Q: The target is a putative lysozyme, and the binder is a 92-residue minibinder.

Target sequence: MMNERNGRHISLIDHVHQSIRNILFTRIGTRVEREEYGSLLPELLDMPLNDITLLRCNAAVVLAIARWEPRYQIEHAQTQVVPQNGSLAVQIQLSGSLNGNLQNYIIEA

Starting binder: GHKHSRERKVLIIEIDANTPREMTRRANEFVDRVERIYEEAKKKYKNVRMESEARFNKKKNKFRFTAYIIGEDDEGGEEAKAEAAEEAEAHQ

Predicted structure:
Amino acid sequence: MMNERNGRHISLIDHVHQSIRNILFTRIGTRVEREEYGSLLPELLDMPLNDITLLRCNAAVVLAIARWEPRYQIEHAQTQVVPQNGSLAVQIQLSGSLNGNLQNYIIEA
Amino acid sequence: GHKHSRERKVLIIEIDANTPREMTRRANEFVDRVERIYEEAKKKYKNVRMESEARFNKKKNKFRFTAYIIGEDDEGGEEAKAEAAEEAEAHQ
């Protein structure tokens, strides 16, 4: 089963991971031919990251993925602020399924 | 002592997945309500924290947003009842 193409083959899991990142970090209205594509997450991440903002992030994340990445059957999202290198980073934990199998993602902003 | 008190509130909204604008409006209204309840809890309890989560039910095409607000006067070493905390069942 070994050949050159194994090193170039991007798995469905990785394709979906990339797609989710593109959706979450694209501001709605930045694509001319797909004005609704993206999420409200970039705007929310510019705000103070308190518990209320994180609730809004959870909503934005679930809404955007459910709409724009149908291959991933998202079921749950939770956004957290975590310490990273002396500052704060945002971590988004996703639960759901891909092709009927459990698939979780951790998305870092 | 019987001044140990603890309150756990669970607030839930289910929103139809229509347009991003309408869903955002409904989610913001929910968040405003959660914030008011959080601020009221801070007037009653010394320690107030909140957690939240979001779920999507594809079969019903509905989003469910849950906020958990917990207020305590001390470390909660007493069997004080959760008074206003309700786990509202998702209404089908």

A: All structures and changes in binding described here are computed by a model, not measured.

Q: What does R21->D do in the binder's first helix?

A: R21 has no steady contact with the target, and predicted affinity is essentially unchanged. The aspartate finds no partner either, which probably explains why reversing the charge matters so little here. The starting design remains the current lead.

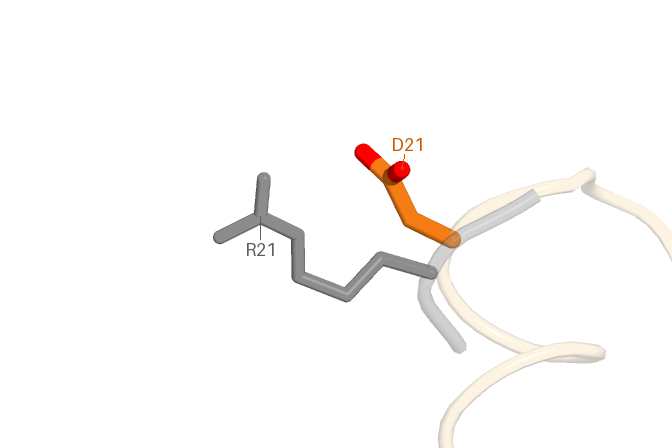
R21->D with the old binder laid onto the new pose, the old side chain gray and the new one orange; target residues, blue in close-ups, are too distant to be drawn here. Here and below, any dashes link polar atoms that lie close in one sampled model; some don't hold up in repeat predictions, and the text doesn't count them.

Q: What about F30->H in helix 1 together with E53->D in strand 2?

A: F30 has no lasting target contact, while E53 lies against target H76 and hydrogen-bonds to it. Predicted affinity is far lower. The mutant cannot be placed reliably on the target, so there are no new contacts to interpret. Aspartate may be too short for H76, or histidine may unsettle the binder's fold.

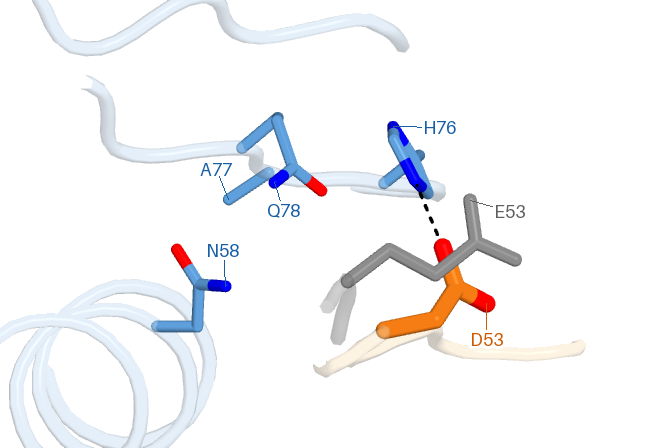
E53->D beside target N58, H76, A77 and Q78.

Q: And tyrosine at both positions, F30->Y and E53->Y?

A: Again, only E53 starts with a partner, target H76. This mutant has lower predicted affinity. Y30 stays off the target, Y53 touches H76 without the hydrogen bond, and binder F56 loses target I74. The missing bond is a plausible cause, though neither mutation is tested alone.

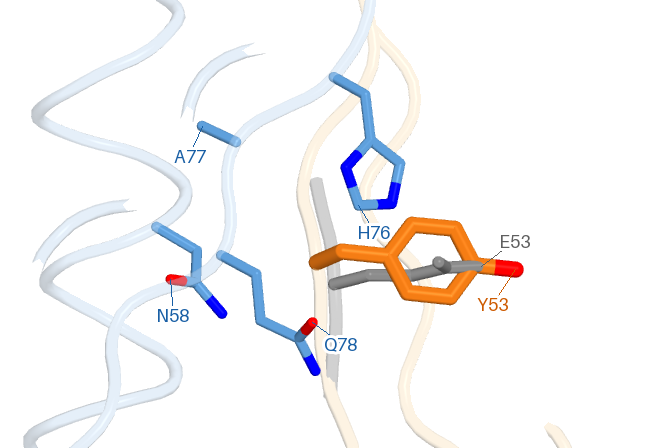
E53->Y with target N58, H76, A77 and Q78.

Q: How does T24->V in helix 1 fare?

A: T24 makes no consistent contact, and predicted affinity stays about level. Valine only grazes target L63, probably burying too little surface to matter. The mutation is not kept.

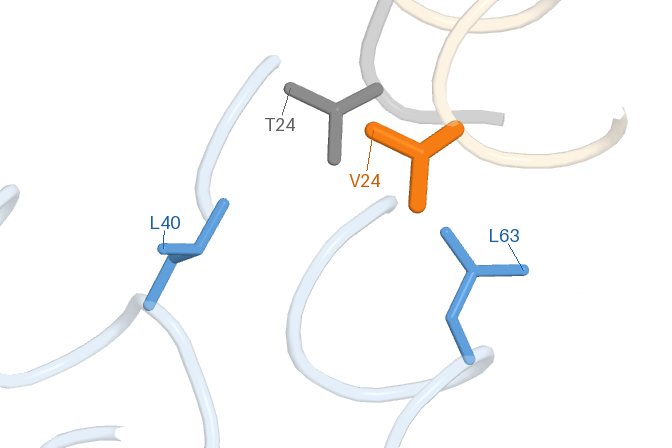
T24->V near target L40 and L63.

Q: What happens with F65->Y in strand 3?

A: F65 rests against A59 on a target helix. Predicted affinity is lower with tyrosine, which meets target L55 instead. The added hydroxyl may suit this nonpolar patch poorly and shift the ring away from A59.

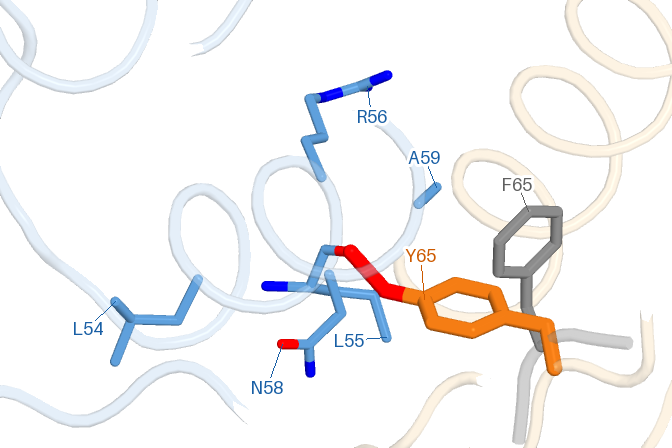
F65->Y alongside target L55, N58 and A59.

Q: Suppose N28->M in helix 1 is paired with E51->N in strand 2?

A: N28 just brushes target R56, and E51 has no steady partner. Predicted affinity is higher, and this mutant becomes the current lead, carrying both mutations forward. M28 settles against target A60, while N51 stays free. Binder T24 now meets target L63 and binder R49 forms a salt bridge with target D51, although binder F56 loses target I74. Methionine may add nonpolar contact, and removing the glutamate may free R49, but the two effects cannot be separated.

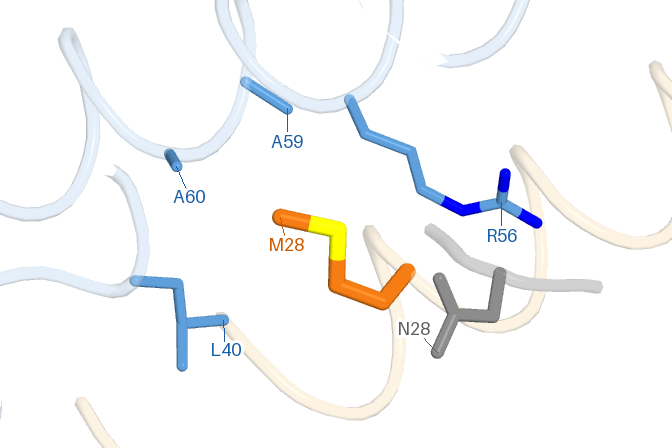
N28->M with target L40, R56, A59 and A60.

Q: What does E35->Q in helix 1 do?

A: In the current lead, E35 touches target I52 and forms a salt bridge with target R56. The mutant's predicted affinity is much lower. Glutamine keeps the I52 contact and hydrogen-bonds to R56, but it is neutral. Since the two side chains are nearly the same size, the negative charge is probably what counts.

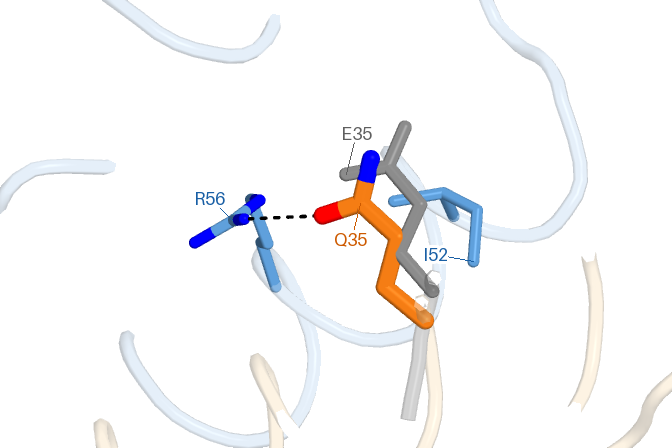
E35->Q next to target I52 and R56.

Q: How about A54->L with R55->K in strand 2?

A: A54 touches target V62 and shares a backbone hydrogen bond with target A77, while binder R55 lies against target H76. Predicted affinity comes out far lower. Both side-chain contacts survive, but the backbone bond disappears, as do binder T24's contact with target L63 and binder R49's bridge to target D51. Leucine's bulk may pry the paired strands apart, though the lysine could contribute too.

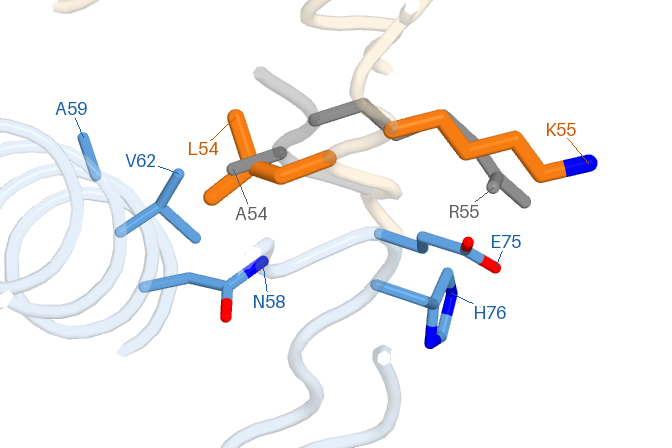
A54->L and R55->K with target N58, A59, V62, E75 and H76.

Q: And A54->G by itself?

A: Alanine supplies that same contact with target V62 and backbone bond to target A77. With glycine, predicted affinity is lower. The backbone bond holds, but the V62 contact goes, along with the bridge from binder R49 to target D51. Removing the methyl group probably leaves a gap and makes the strand more flexible.

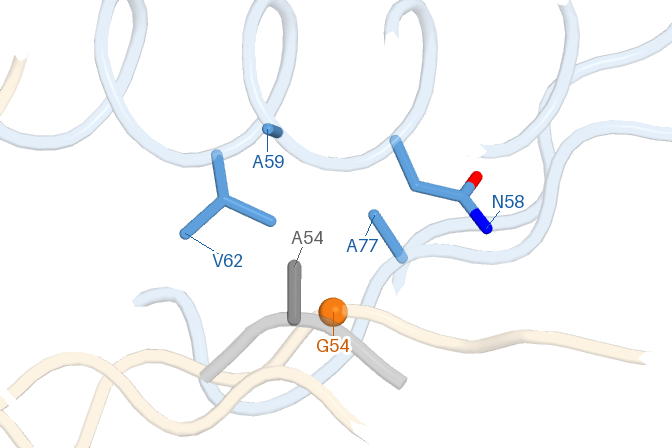
A54->G near target N58, A59, V62 and A77.

Q: What comes of S52->E and F56->Y, also in strand 2?

A: Both residues make only light contacts in the current lead, S52 with target L55, N58 and Q78, and F56 with target I74 and E75. Predicted affinity is sharply lower. E52 presses against L55 and N58 and hydrogen-bonds to N58, but Y56 has no steady contact, and binder R49 again loses target D51. A crowded charge or a displaced ring could each be responsible.

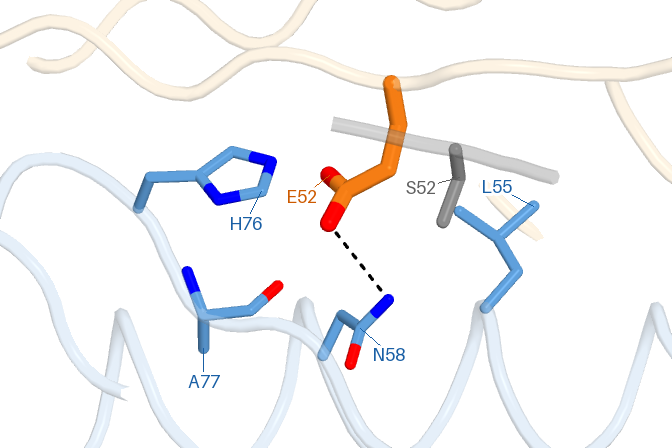
S52->E with target L55, N58, H76 and A77.

Q: What if R21->D returns, this time with F65->M?

A: In the current lead, R21 forms a salt bridge with target E36, and F65 touches target A59. The pair gives higher predicted affinity, so both mutations join the current lead.

D21 sits near the like charge of E36 but gains a salt bridge with target R67. M65 reaches both target L55 and A59, and binder F56 gains target V62 and I74. Binder T24 and R49 lose their contacts with target L63 and D51. Flexible methionine may fit the helix surface better than a ring does. R21->D alone is neutral in the starting design, but it makes no bridge there, so either mutation may help here.

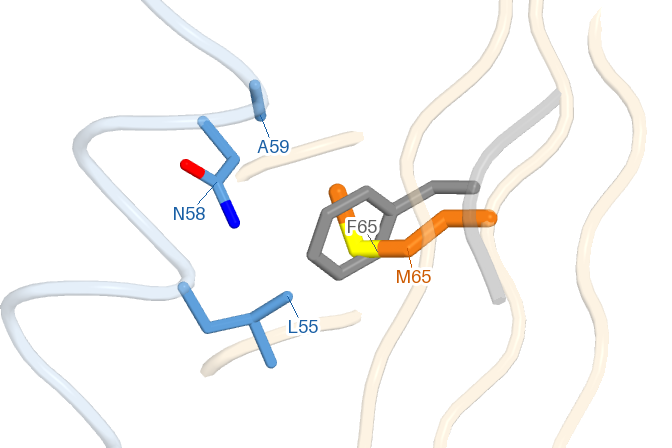
F65->M beside target L55, N58 and A59.

Q: How does F63->Y in strand 3 turn out?

A: F63 covers target A59, V62 and L63. Predicted affinity is far lower for this mutant. Tyrosine keeps V62 and L63 but trades A59 for target A66. Strand 2 gains contacts through binder S52 and A54, yet helix 1 loses some: P20 and D21 leave target R67, and M28 leaves target A60. Accommodating a hydroxyl on this nonpolar patch may displace the binder's helix.

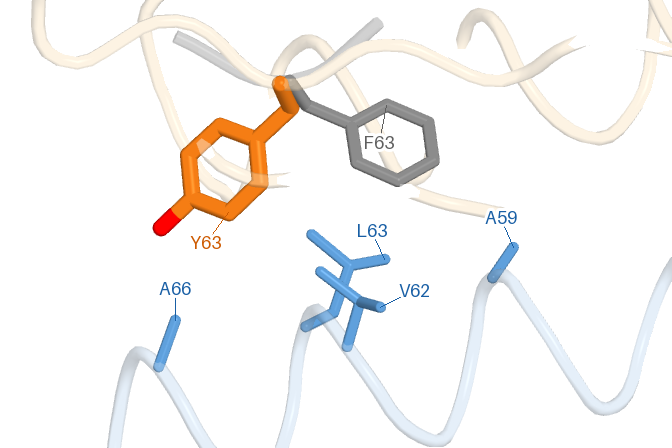
F63->Y with target A59, V62, L63 and A66.

Q: What about M23->W in helix 1?

A: M23 leans on target L63. Tryptophan gives much lower predicted affinity. It reaches target A66 as well as L63, and binder A54 gains target V62, but binder M28 loses target A60. The contacts do not readily explain so large a drop; the big, rigid ring may simply fit poorly.

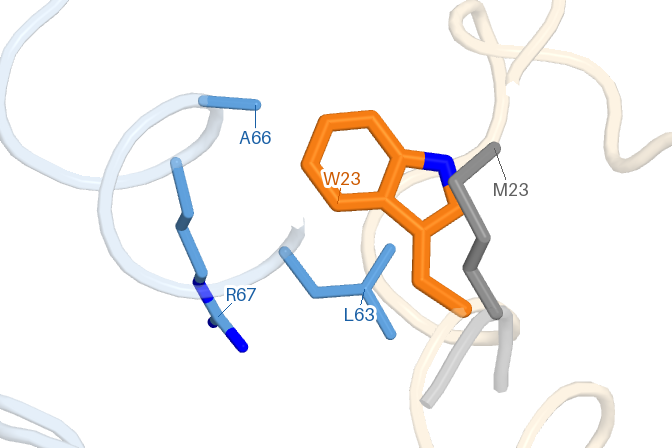
M23->W near target L63, A66 and R67.

Q: And M50->L in strand 2 with D74->G in a loop?

A: M50 touches target D51, I52 and L55, while D74 has no steady partner. There is no appreciable change in predicted affinity, and neither mutation is kept. Leucine retains D51 and I52, apparently enough at this position, and G74 stays out of the interface.

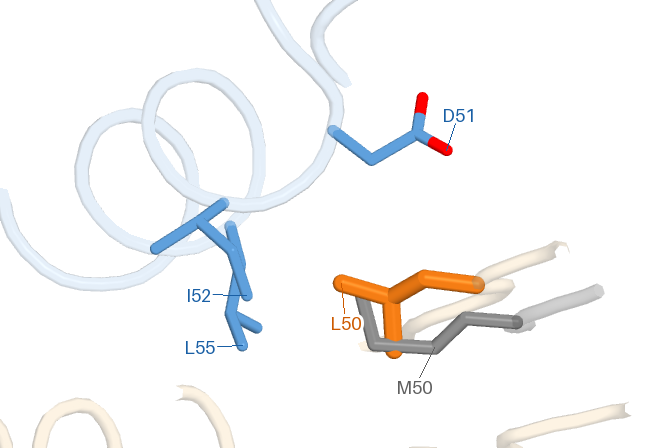
M50->L beside target D51, I52 and L55.

Q: What does A54->M do?

A: In the current lead, A54 sits against target N58. Predicted affinity is far lower with methionine, even though it touches target N58, A59 and V62 and makes the backbone bond to target A77. Binder F30 also gains target L55. However, binder P20 and D21 lose target R67, and binder M28 loses target A60. The long side chain probably acts as a wedge, gaining local contacts at the expense of others.

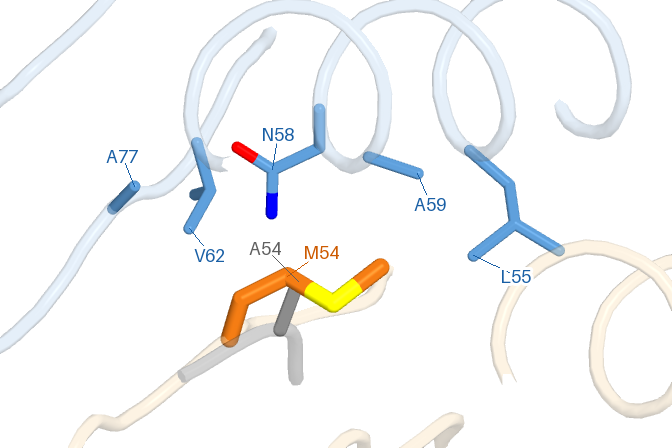
A54->M with target L55, N58, A59, V62 and A77.

Q: How does A54->S compare?

A: Starting from the same alanine against target N58, predicted affinity holds about steady. Serine keeps that contact, although binder S52 loses target L55. It is probably close enough to alanine in size to fill the space without crowding it. The current lead keeps A54.

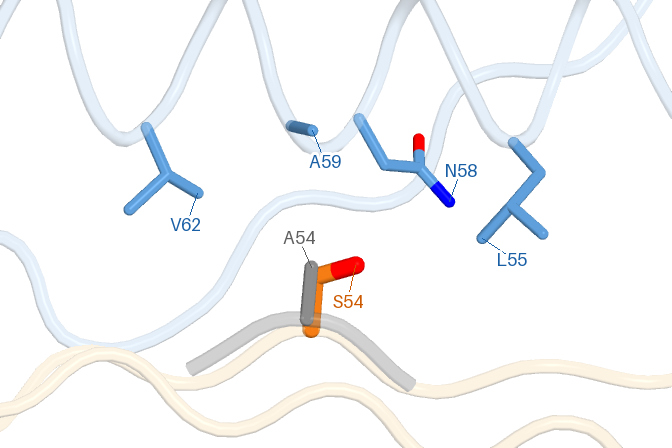
A54->S near target L55, N58, A59 and V62.

Q: What happens with V31->E in helix 1?

A: V31 lies against target L55 and R56. Predicted affinity is higher, making this mutant the current lead. Glutamate preserves both contacts and adds a salt bridge to R56. The backbone of binder S52 gains hydrogen bonds to target N58 and Q78, and binder A54 regains target V62, while binder M28 loses target A60. The likely benefit is that glutamate's carbon stem stands in for valine while its charged tip pairs with arginine.

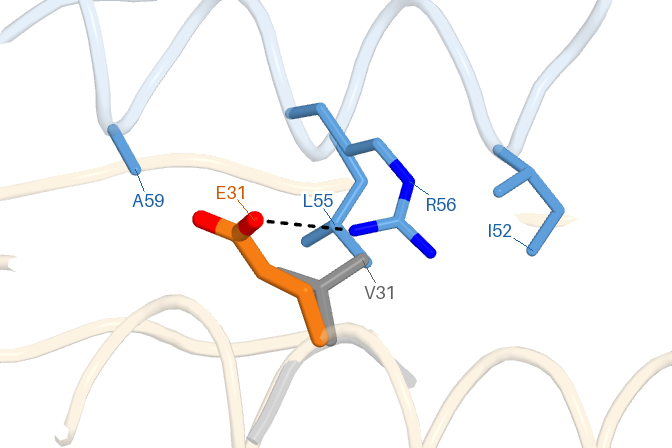
V31->E with target I52, L55, R56 and A59.

Q: Which design is best overall?

A: It is the one carrying R21->D, N28->M, V31->E, E51->N and F65->M. Its predicted affinity is far higher than the starting design's, and its interface is modelled with confidence.

Final binder: GHKHSRERKVLIIEIDANTPDEMTRRAMEFEDRVERIYEEAKKKYKNVRMNSEARFNKKKNKFRMTAYIIGEDDEGGEEAKAEAAEEAEAHQ

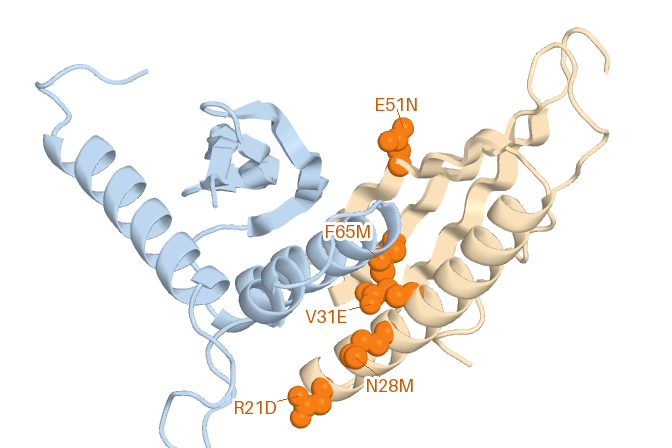
The whole final complex, with the target pale blue, the binder pale orange and side chains that differ from the start as orange spheres.

Q: What does this target want from a binder?

A: The predictions favor acidic side chains facing the target's arginines. Binder E31, D32 and E35 all form salt bridges with target R56, and D21 pairs with target R67. The evidence is clearest at binder positions 31 and 35, where single mutations add or remove the charge.

They also favor well-fitted nonpolar side chains along the target's helical face. Binder M23 and F63 cover target L63, with F63 extending to A59 and V62, while binder V34, M50 and M65 gather around target L55. Leucine appears acceptable at binder position 50.

Binder strand 2 is best left paired with the target strand, through backbone bonds from A54 to target A77 and from F56 to target E75, with E53 hydrogen-bonding to target H76. Position 54 suits a small side chain, alanine or serine.

On the binder, the predictions argue against glycine or bulk at 54, tyrosine at 63 or 65, tryptophan at 23 and loss of the charge at 35. Extra contacts at a mutated position do not ensure higher predicted affinity, so each mutation has to be judged across the whole interface.